# Mutating a nanobody against a Sphaerotilaceae cupin protein

The target is a cupin domain-containing protein from Sphaerotilaceae, possibly just one domain of it.

Target sequence: MALPHARSGEVVDVQPLGARLASGKTAALFKSEDLELMRLVLPAGKALPPHRVPGEITIQCIEGALEVGVEDGSHVLRAGQLLYLRGGVTHGVRALQDCSALVTIALRKQPS

Starting nanobody, numbered sequentially: EVQLVESGGGLVQAGGSLRLSCVASGIFDYGSSMAWYRQPPGNERDWVATIDRRGHDSADSVKGRFTVSRDNAKNTLYLQMNSLEPEDTATYYCWDMPGIIWGQGTLVTVSS

Co-folded model of the target and the binder:
Amino acid sequence: MALPHARSGEVVDVQPLGARLASGKTAALFKSEDLELMRLVLPAGKALPPHRVPGEITIQCIEGALEVGVEDGSHVLRAGQLLYLRGGVTHGVRALQDCSALVTIALRKQPS
Amino acid sequence: EVQLVESGGGLVQAGGSLRLSCVASGIFDYGSSMAWYRQPPGNERDWVATIDRRGHDSADSVKGRFTVSRDNAKNTLYLQMNSLEPEDTATYYCWDMPGIIWGQGTLVTVSS
Repeated sequence: MALPHARSGEVVDVQPLGARLASGKTAALFKSEDLELMRLVLPAGKALPPHRVPGEITIQCIEGALEVGVEDGSHVLRAGQLLYLRGGVTHGVRALQDCSALVTIALRKQPS
Repeated sequence: EVQLVESGGGLVQAGGSLRLSCVASGIFDYGSSMAWYRQPPGNERDWVATIDRRGHDSADSVKGRFTVSRDNAKNTLYLQMNSLEPEDTATYYCWDMPGIIWGQGTLVTVSS
């Protein structure tokens, strides 16, 4: 099911899902020319395999806990904590608890 | 509700080429990023290439030989594989990052 994306100036509620977390789904909140924002919802034990994207990203934990793995180690994020990664950094994500996080992606221009 | 279906795999001699396709169907909240992964026999899935709305990147081991692209009108992701080597033998998967879903895979076997 496609959800409507927020428009410029529209308020997006990103508070913890709380009791609704178990039924929550990952979805984009808005997509602009240069940015994407999505809410990532992962049940405990679920993982995103190592990957990289061209642009810069931030991962901000809203509730629960997740681990972000990079080449030189890993970092646990809990509610209120945020991790920045420059473009092209290989990373993976694993939920330590049922969690949700905000992921912002800055889109990088590429040669056509 | 989103389904990803890979196709185009097969047996090919070293030095040959194949083009893989991944068709997205169902209710699709088209994400900024889609990716190809591969799983060599007896190994974990390895990242191959990522494409988003502004650009693409690929693993060093395939750079210059594999090209990722997509046709948004057809909801199709492609992987053009040239100069294939026996080490490229694997099951190839497409992956939709916002949806956190995988296709069923298509097998590529590169004979020496």

All structures and effects on binding here come from computational prediction, not from measurement.

## CDR2 and the target's C-terminal end

The Gly55Ala substitution in the binder's CDR2 is predicted to enhance affinity greatly. The starting design has no reliable docked arrangement, whereas this mutant settles with Ala55 against the target's Pro54 and Gln110. The methyl group probably adds a little nonpolar surface and restricts a flexible loop. This becomes the best design so far.

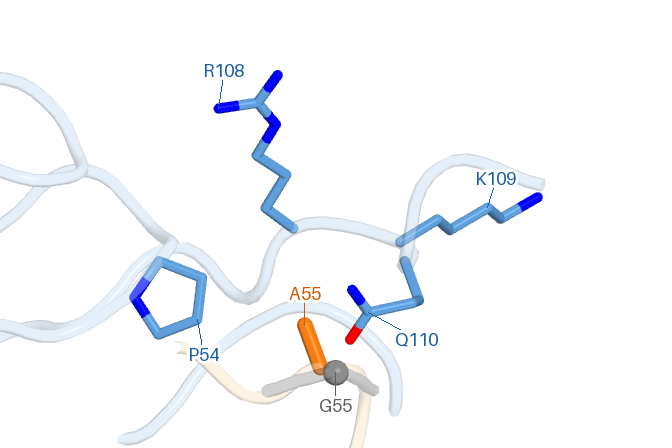
Gly55Ala near target Pro54 and Gln110, with the old side chain gray, the new one orange and target residues blue. Each close-up shows one of several predicted models, with close polar atoms joined by dashes; the text follows the consensus of the predictions, so the two can differ.

If Arg54Asn is introduced next, binding is expected to weaken sharply. Arg54 forms a salt bridge with target Asp34, hydrogen-bonds to the backbones of Glu33 and Gln110, and lies along Leu107 and Lys109. Asparagine has neither the charge nor the reach, which may be why the model can no longer place the binder.

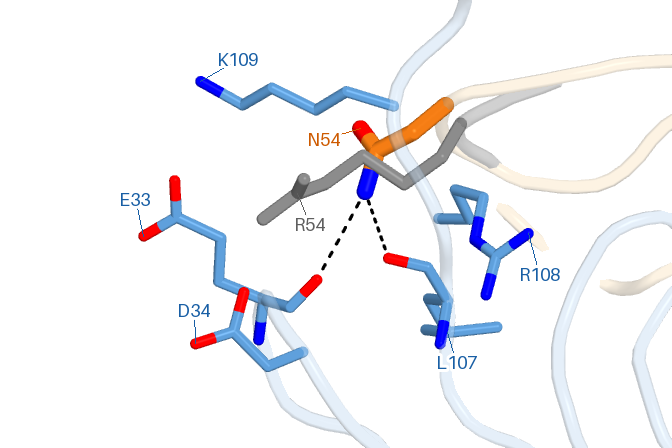
Arg54Asn with target Glu33, Asp34 and Leu107.

Next door, Arg53Thr is predicted to bind far more loosely than the best design so far. Arg53 hydrogen-bonds to the backbone of target Ser32 and Leu35 and rests on Leu107. Threonine is presumably too short to reach that backbone, and no convincing complex remains.

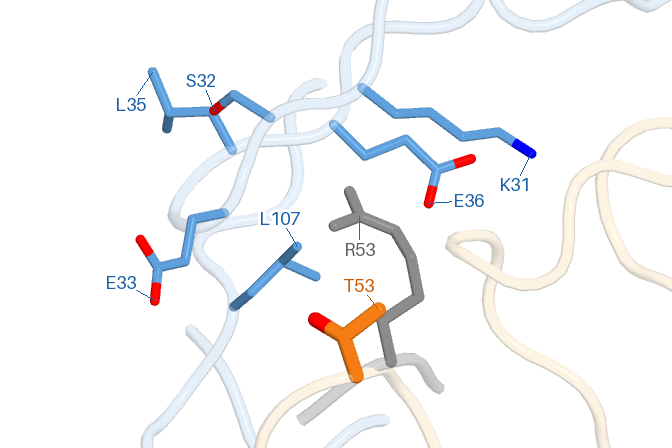
Arg53Thr with target Ser32, Leu35 and Leu107.

As for Arg53Gln, the binder ends up binding much worse in the model, again without a settled position. Glutamine is longer and can donate hydrogen bonds, but in this version of the loop a neutral amide apparently cannot replace the guanidinium.

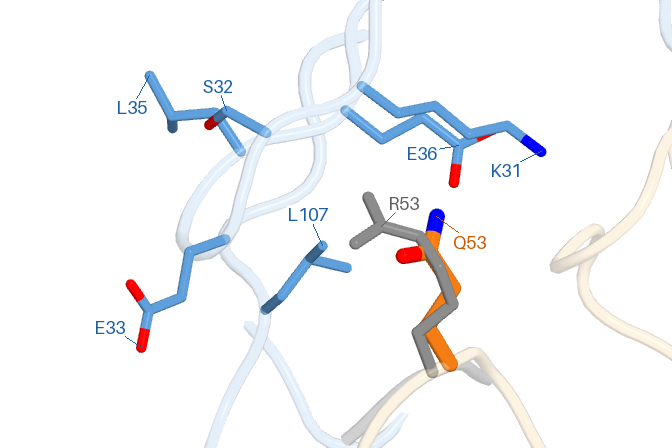
Arg53Gln with target Ser32, Leu35 and Leu107.

Following Asp52Tyr, the complex is computed to be less stable. Asp52 touches target Leu107, and tyrosine extends that contact to Val53 and Ile105. However, binder Arg53 loses its bond to target Leu35, and binder Arg54 comes off Leu107 and Lys109. The ring suits this hydrophobic patch chemically but seems bulky enough to displace its neighbours.

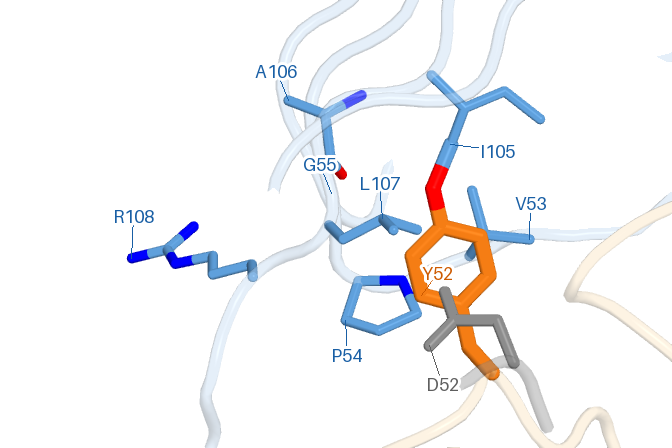
Asp52Tyr with target Val53, Ile105 and Leu107.

## CDR1, CDR2 and the region around target Lys31

The Gly31Asn substitution in CDR1 is predicted to reduce affinity severely. Gly31 only grazes target Lys31 and Glu36, yet the mutant has no trustworthy binding mode. The contacts don't explain this, though the loop may need glycine's small size or backbone freedom.

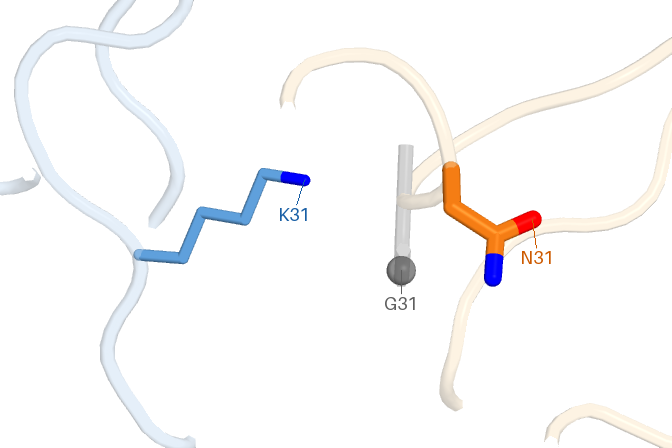
Gly31Asn laid onto the earlier design's pose, beside target Lys31.

If Ile27Trp/Arg54Gly/Ser58Gln is introduced, modelled binding weakens drastically. Beforehand, Ile27 sits on target Met1 and Ala2, Arg54 pairs with Asp34, and Ser58 makes a backbone hydrogen bond with target Arg52. Afterwards, the binder cannot be placed with confidence. Losing Arg54 is a plausible cause, but the three effects cannot be separated.

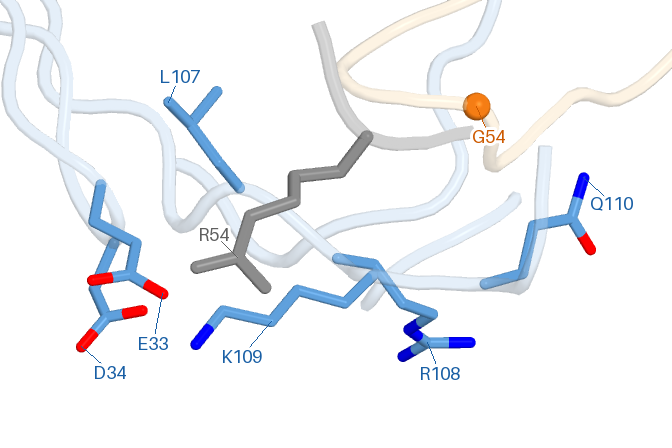
Arg54Gly, from the triple mutant, with target Glu33, Asp34 and Gln110.

Mutant Arg54Tyr is predicted to be a looser binder than the best design so far. Tyrosine keeps the hydrogen bond to the target's Glu33 backbone and lies against Leu107, Arg108 and Lys109, but loses the Asp34 salt bridge and the Gln110 backbone bond. Binder Arg53, His56 and Trp95 also give up contacts. A long side chain seems to preserve the docking, while the charge adds something tyrosine cannot.

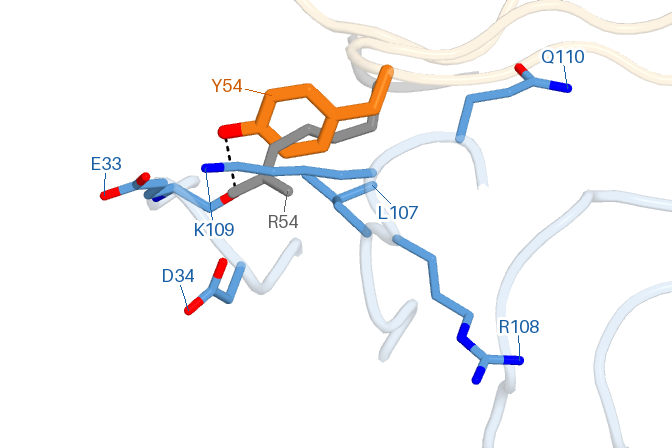
Arg54Tyr with target Glu33, Asp34, Leu107 and Lys109.

As for Ser32Arg, the binder is expected to bind worse. Its Ser32 hydrogen-bonds to target Lys31, which arginine merely brushes, plausibly because both are positive. Binder Asp29 also loses its hydrogen bond to target His5, and binder Met97 leaves His51.

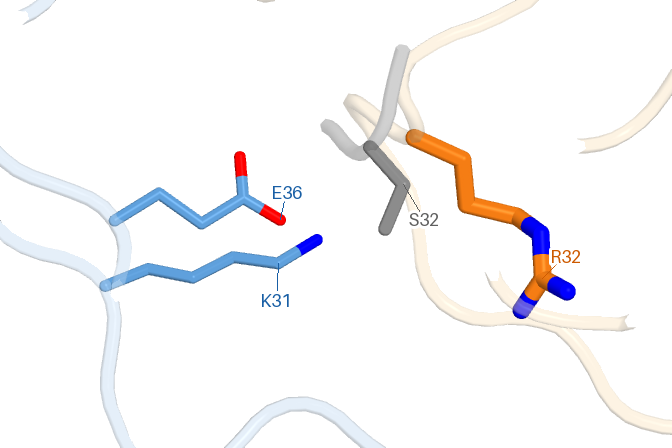
Ser32Arg with target Lys31 and Glu36.

Following Ala55His, the predicted complex is less stable. Histidine keeps target Pro54, reaches Arg108 and Lys109, and hydrogen-bonds to the Leu107 backbone. In exchange, binder Arg54 and His56 lose their backbone bonds with target Gln110. The ring probably disturbs how the target's tail lies along CDR2, so the extra contacts don't pay.

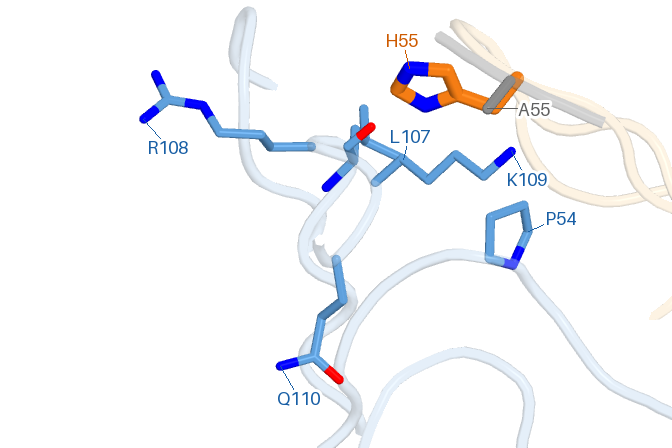
Ala55His with target Pro54, Leu107 and Gln110.

## CDR3 and the contacts of the other loops

The Ile100Met substitution in CDR3 is predicted to be neutral for affinity. Ile100 touches target Leu48, and the longer methionine also reaches Thr26 and Leu42. Its flexibility may offset the added contact. Ile100 stays for now.

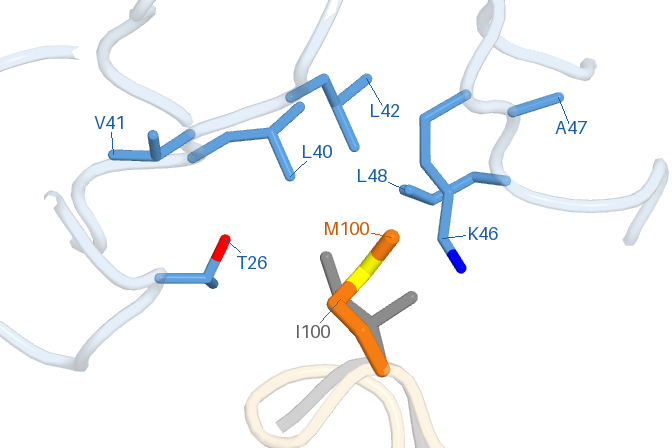
Ile100Met with target Thr26, Leu42 and Leu48.

If Arg53Lys is introduced, binding is expected to become much weaker, and the model finds no dependable arrangement. Lysine keeps the charge but lacks the flat, branched group with which arginine bridges the backbone of target Ser32 and Leu35. Charge alone seems insufficient in this design.

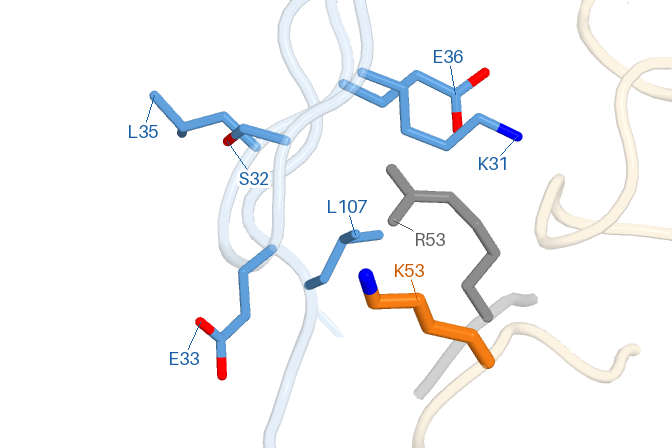
Arg53Lys with target Ser32, Leu35 and Glu36.

Mutant Ile27Leu is predicted to be on par with the best design so far. Leucine stays on target Met1 and trades Ala2 for Leu3. The target's N-terminus appears to accept either aliphatic shape, and the mutation is not kept.

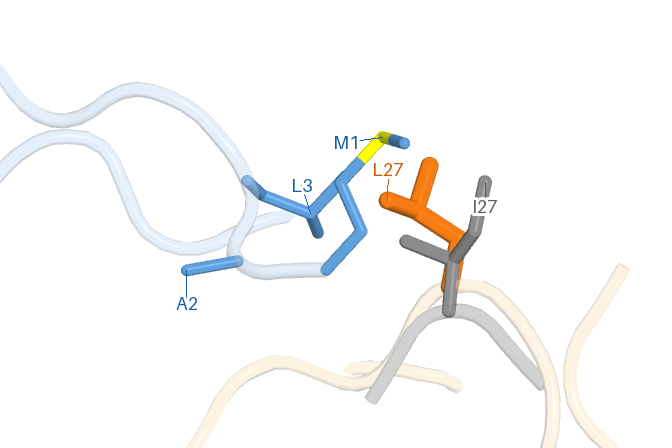
Ile27Leu with target Met1, Ala2 and Leu3.

As for Asp52Val, the binder ends up binding better in the model. Valine touches target Leu107, as aspartate does. Around it, binder Arg54 exchanges its Lys109 and Gln110 contacts for a bond to the Leu107 backbone, binder Ile100 gains Leu42, and binder Thr50 loses its bond to target Arg52. The likely benefit is removing a charge from a hydrophobic patch without tyrosine's bulk. Val52 is carried forward.

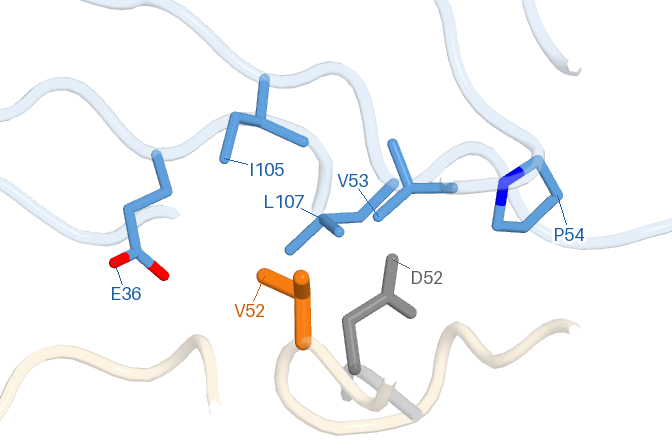
Asp52Val with target Val53, Ile105 and Leu107.

Following Pro98Ile in CDR3, the complex is computed to be more stable. Proline touches only target Thr26, while isoleucine extends along the strand to Ala27 and Ala28, whose small nonpolar side chains plausibly welcome a branched partner. Binder Thr50 gains a hydrogen bond to target His51, although binder Ser32 loses one to Glu36 and Ile100 leaves Leu42. Ile98 is kept.

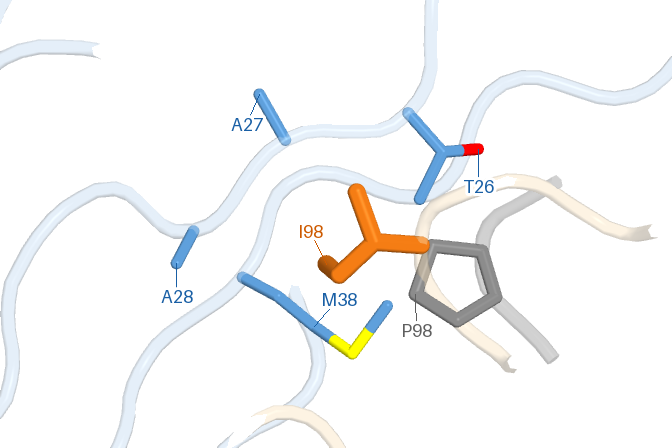
Pro98Ile with target Thr26, Ala27 and Ala28.

The Ser33Leu substitution in CDR1 is predicted to enhance affinity. Serine scarcely reaches target His51, whereas leucine sits against it, probably filling a gap. Binder Thr50 switches from His51 back to the target's Arg52 backbone, Ile100 regains Leu42, and Met97 loses Leu48. Leu33 joins the best design so far.

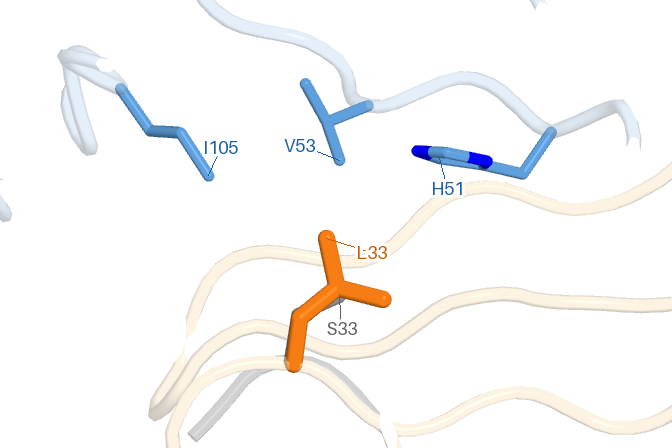
Ser33Leu with target His51, Val53 and Ile105.

If Tyr30Pro/Arg53Ser/Ile100Asn is introduced, binding is expected to improve. Tyr30 hardly meets target Lys31, but Pro30 makes a backbone hydrogen bond with it, and binder Asp29 gains one too. Ser53 keeps Leu107 while giving up arginine's bonds to target Ser32 and Leu35, its Lys31 contact and the Glu36 salt bridge it has by now. Asn100 stays on Leu48 and trades Leu42 for a hydrogen bond to the Ala47 backbone. Binder Val52 also gains target Val53, and Trp95 gains His51.

All three mutations are kept, and none can be credited alone. Arg53 is dispensable here, perhaps because the accompanying or earlier mutations anchor the binder elsewhere.

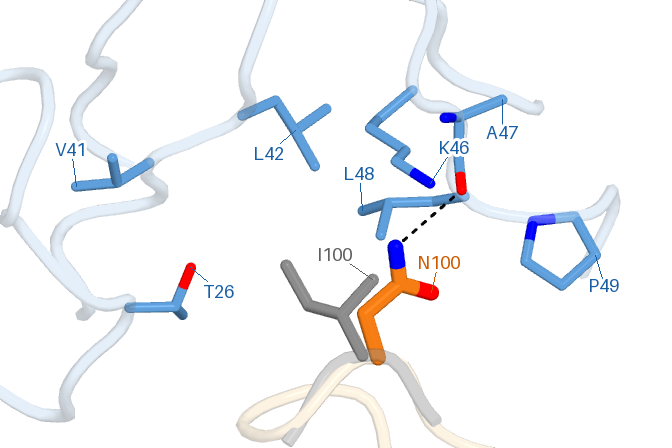
Ile100Asn, from the triple mutant, with target Leu42, Ala47 and Leu48.

Mutant His56Leu is predicted to bind about as tightly as the best design so far. His56 skims target Pro54 and Gln110, and leucine skims only Pro54, while binder Ala55 picks up Leu107. The position looks peripheral, and His56 stays.

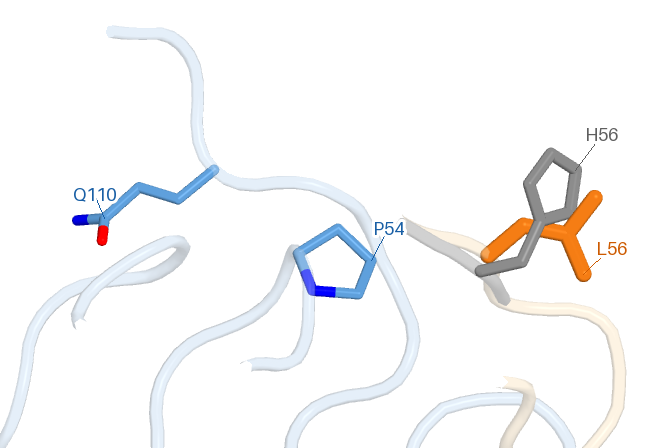
His56Leu with target Pro54 and Gln110.

## What the predictions favor for this target

The best design overall is Tyr30Pro/Ser33Leu/Asp52Val/Arg53Ser/Gly55Ala/Pro98Ile/Ile100Asn, with a confidently modelled interface and far better predicted binding than the start.

Final sequence: EVQLVESGGGLVQAGGSLRLSCVASGIFDPGSLMAWYRQPPGNERDWVATIVSRAHDSADSVKGRFTVSRDNAKNTLYLQMNSLEPEDTATYYCWDMIGNIWGQGTLVTVSS

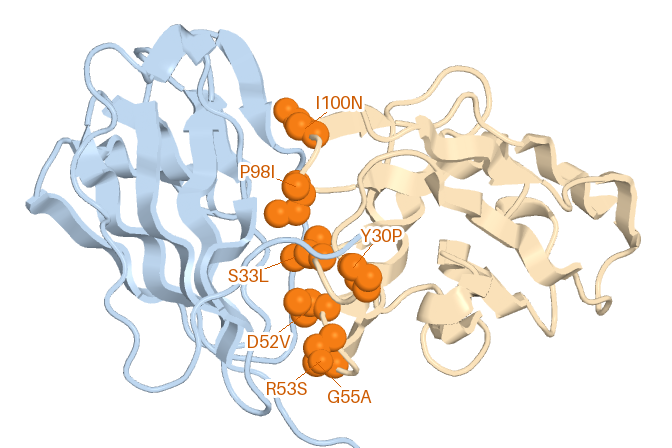
The final complex, with the target pale blue, the binder pale orange and side chains that differ from the start as orange spheres.

The predictions favor modestly sized nonpolar side chains at four binder positions: Ala55 against target Pro54, Val52 on Val53, Ile105 and Leu107, Leu33 on His51, and Ile98 on Thr26 and Ala27.

Target Lys31 suits acidic and hydrogen-bonding partners, supplied by binder Asp29, Ser32 and the Pro30 backbone. The target's stretch from Ala47 to Arg52 meets binder Tyr37, Trp47, Trp95, Met97, Asn100 and Trp102, while binder Asp57 and Asp60 form salt bridges with Arg52. Of this last set, only position 100 is varied, and it accommodates hydrophobic residues or, in combination, asparagine.

The predictions argue against rings at 52 and 55, arginine at 32, and asparagine in place of Gly31. Arg54 is best kept, since every mutant replacing it fares worse, although it has no clear contact in the final model. Arg53 resists each single replacement tried early on and gives way only in a later combination, so recheck such positions as the rest of the interface changes.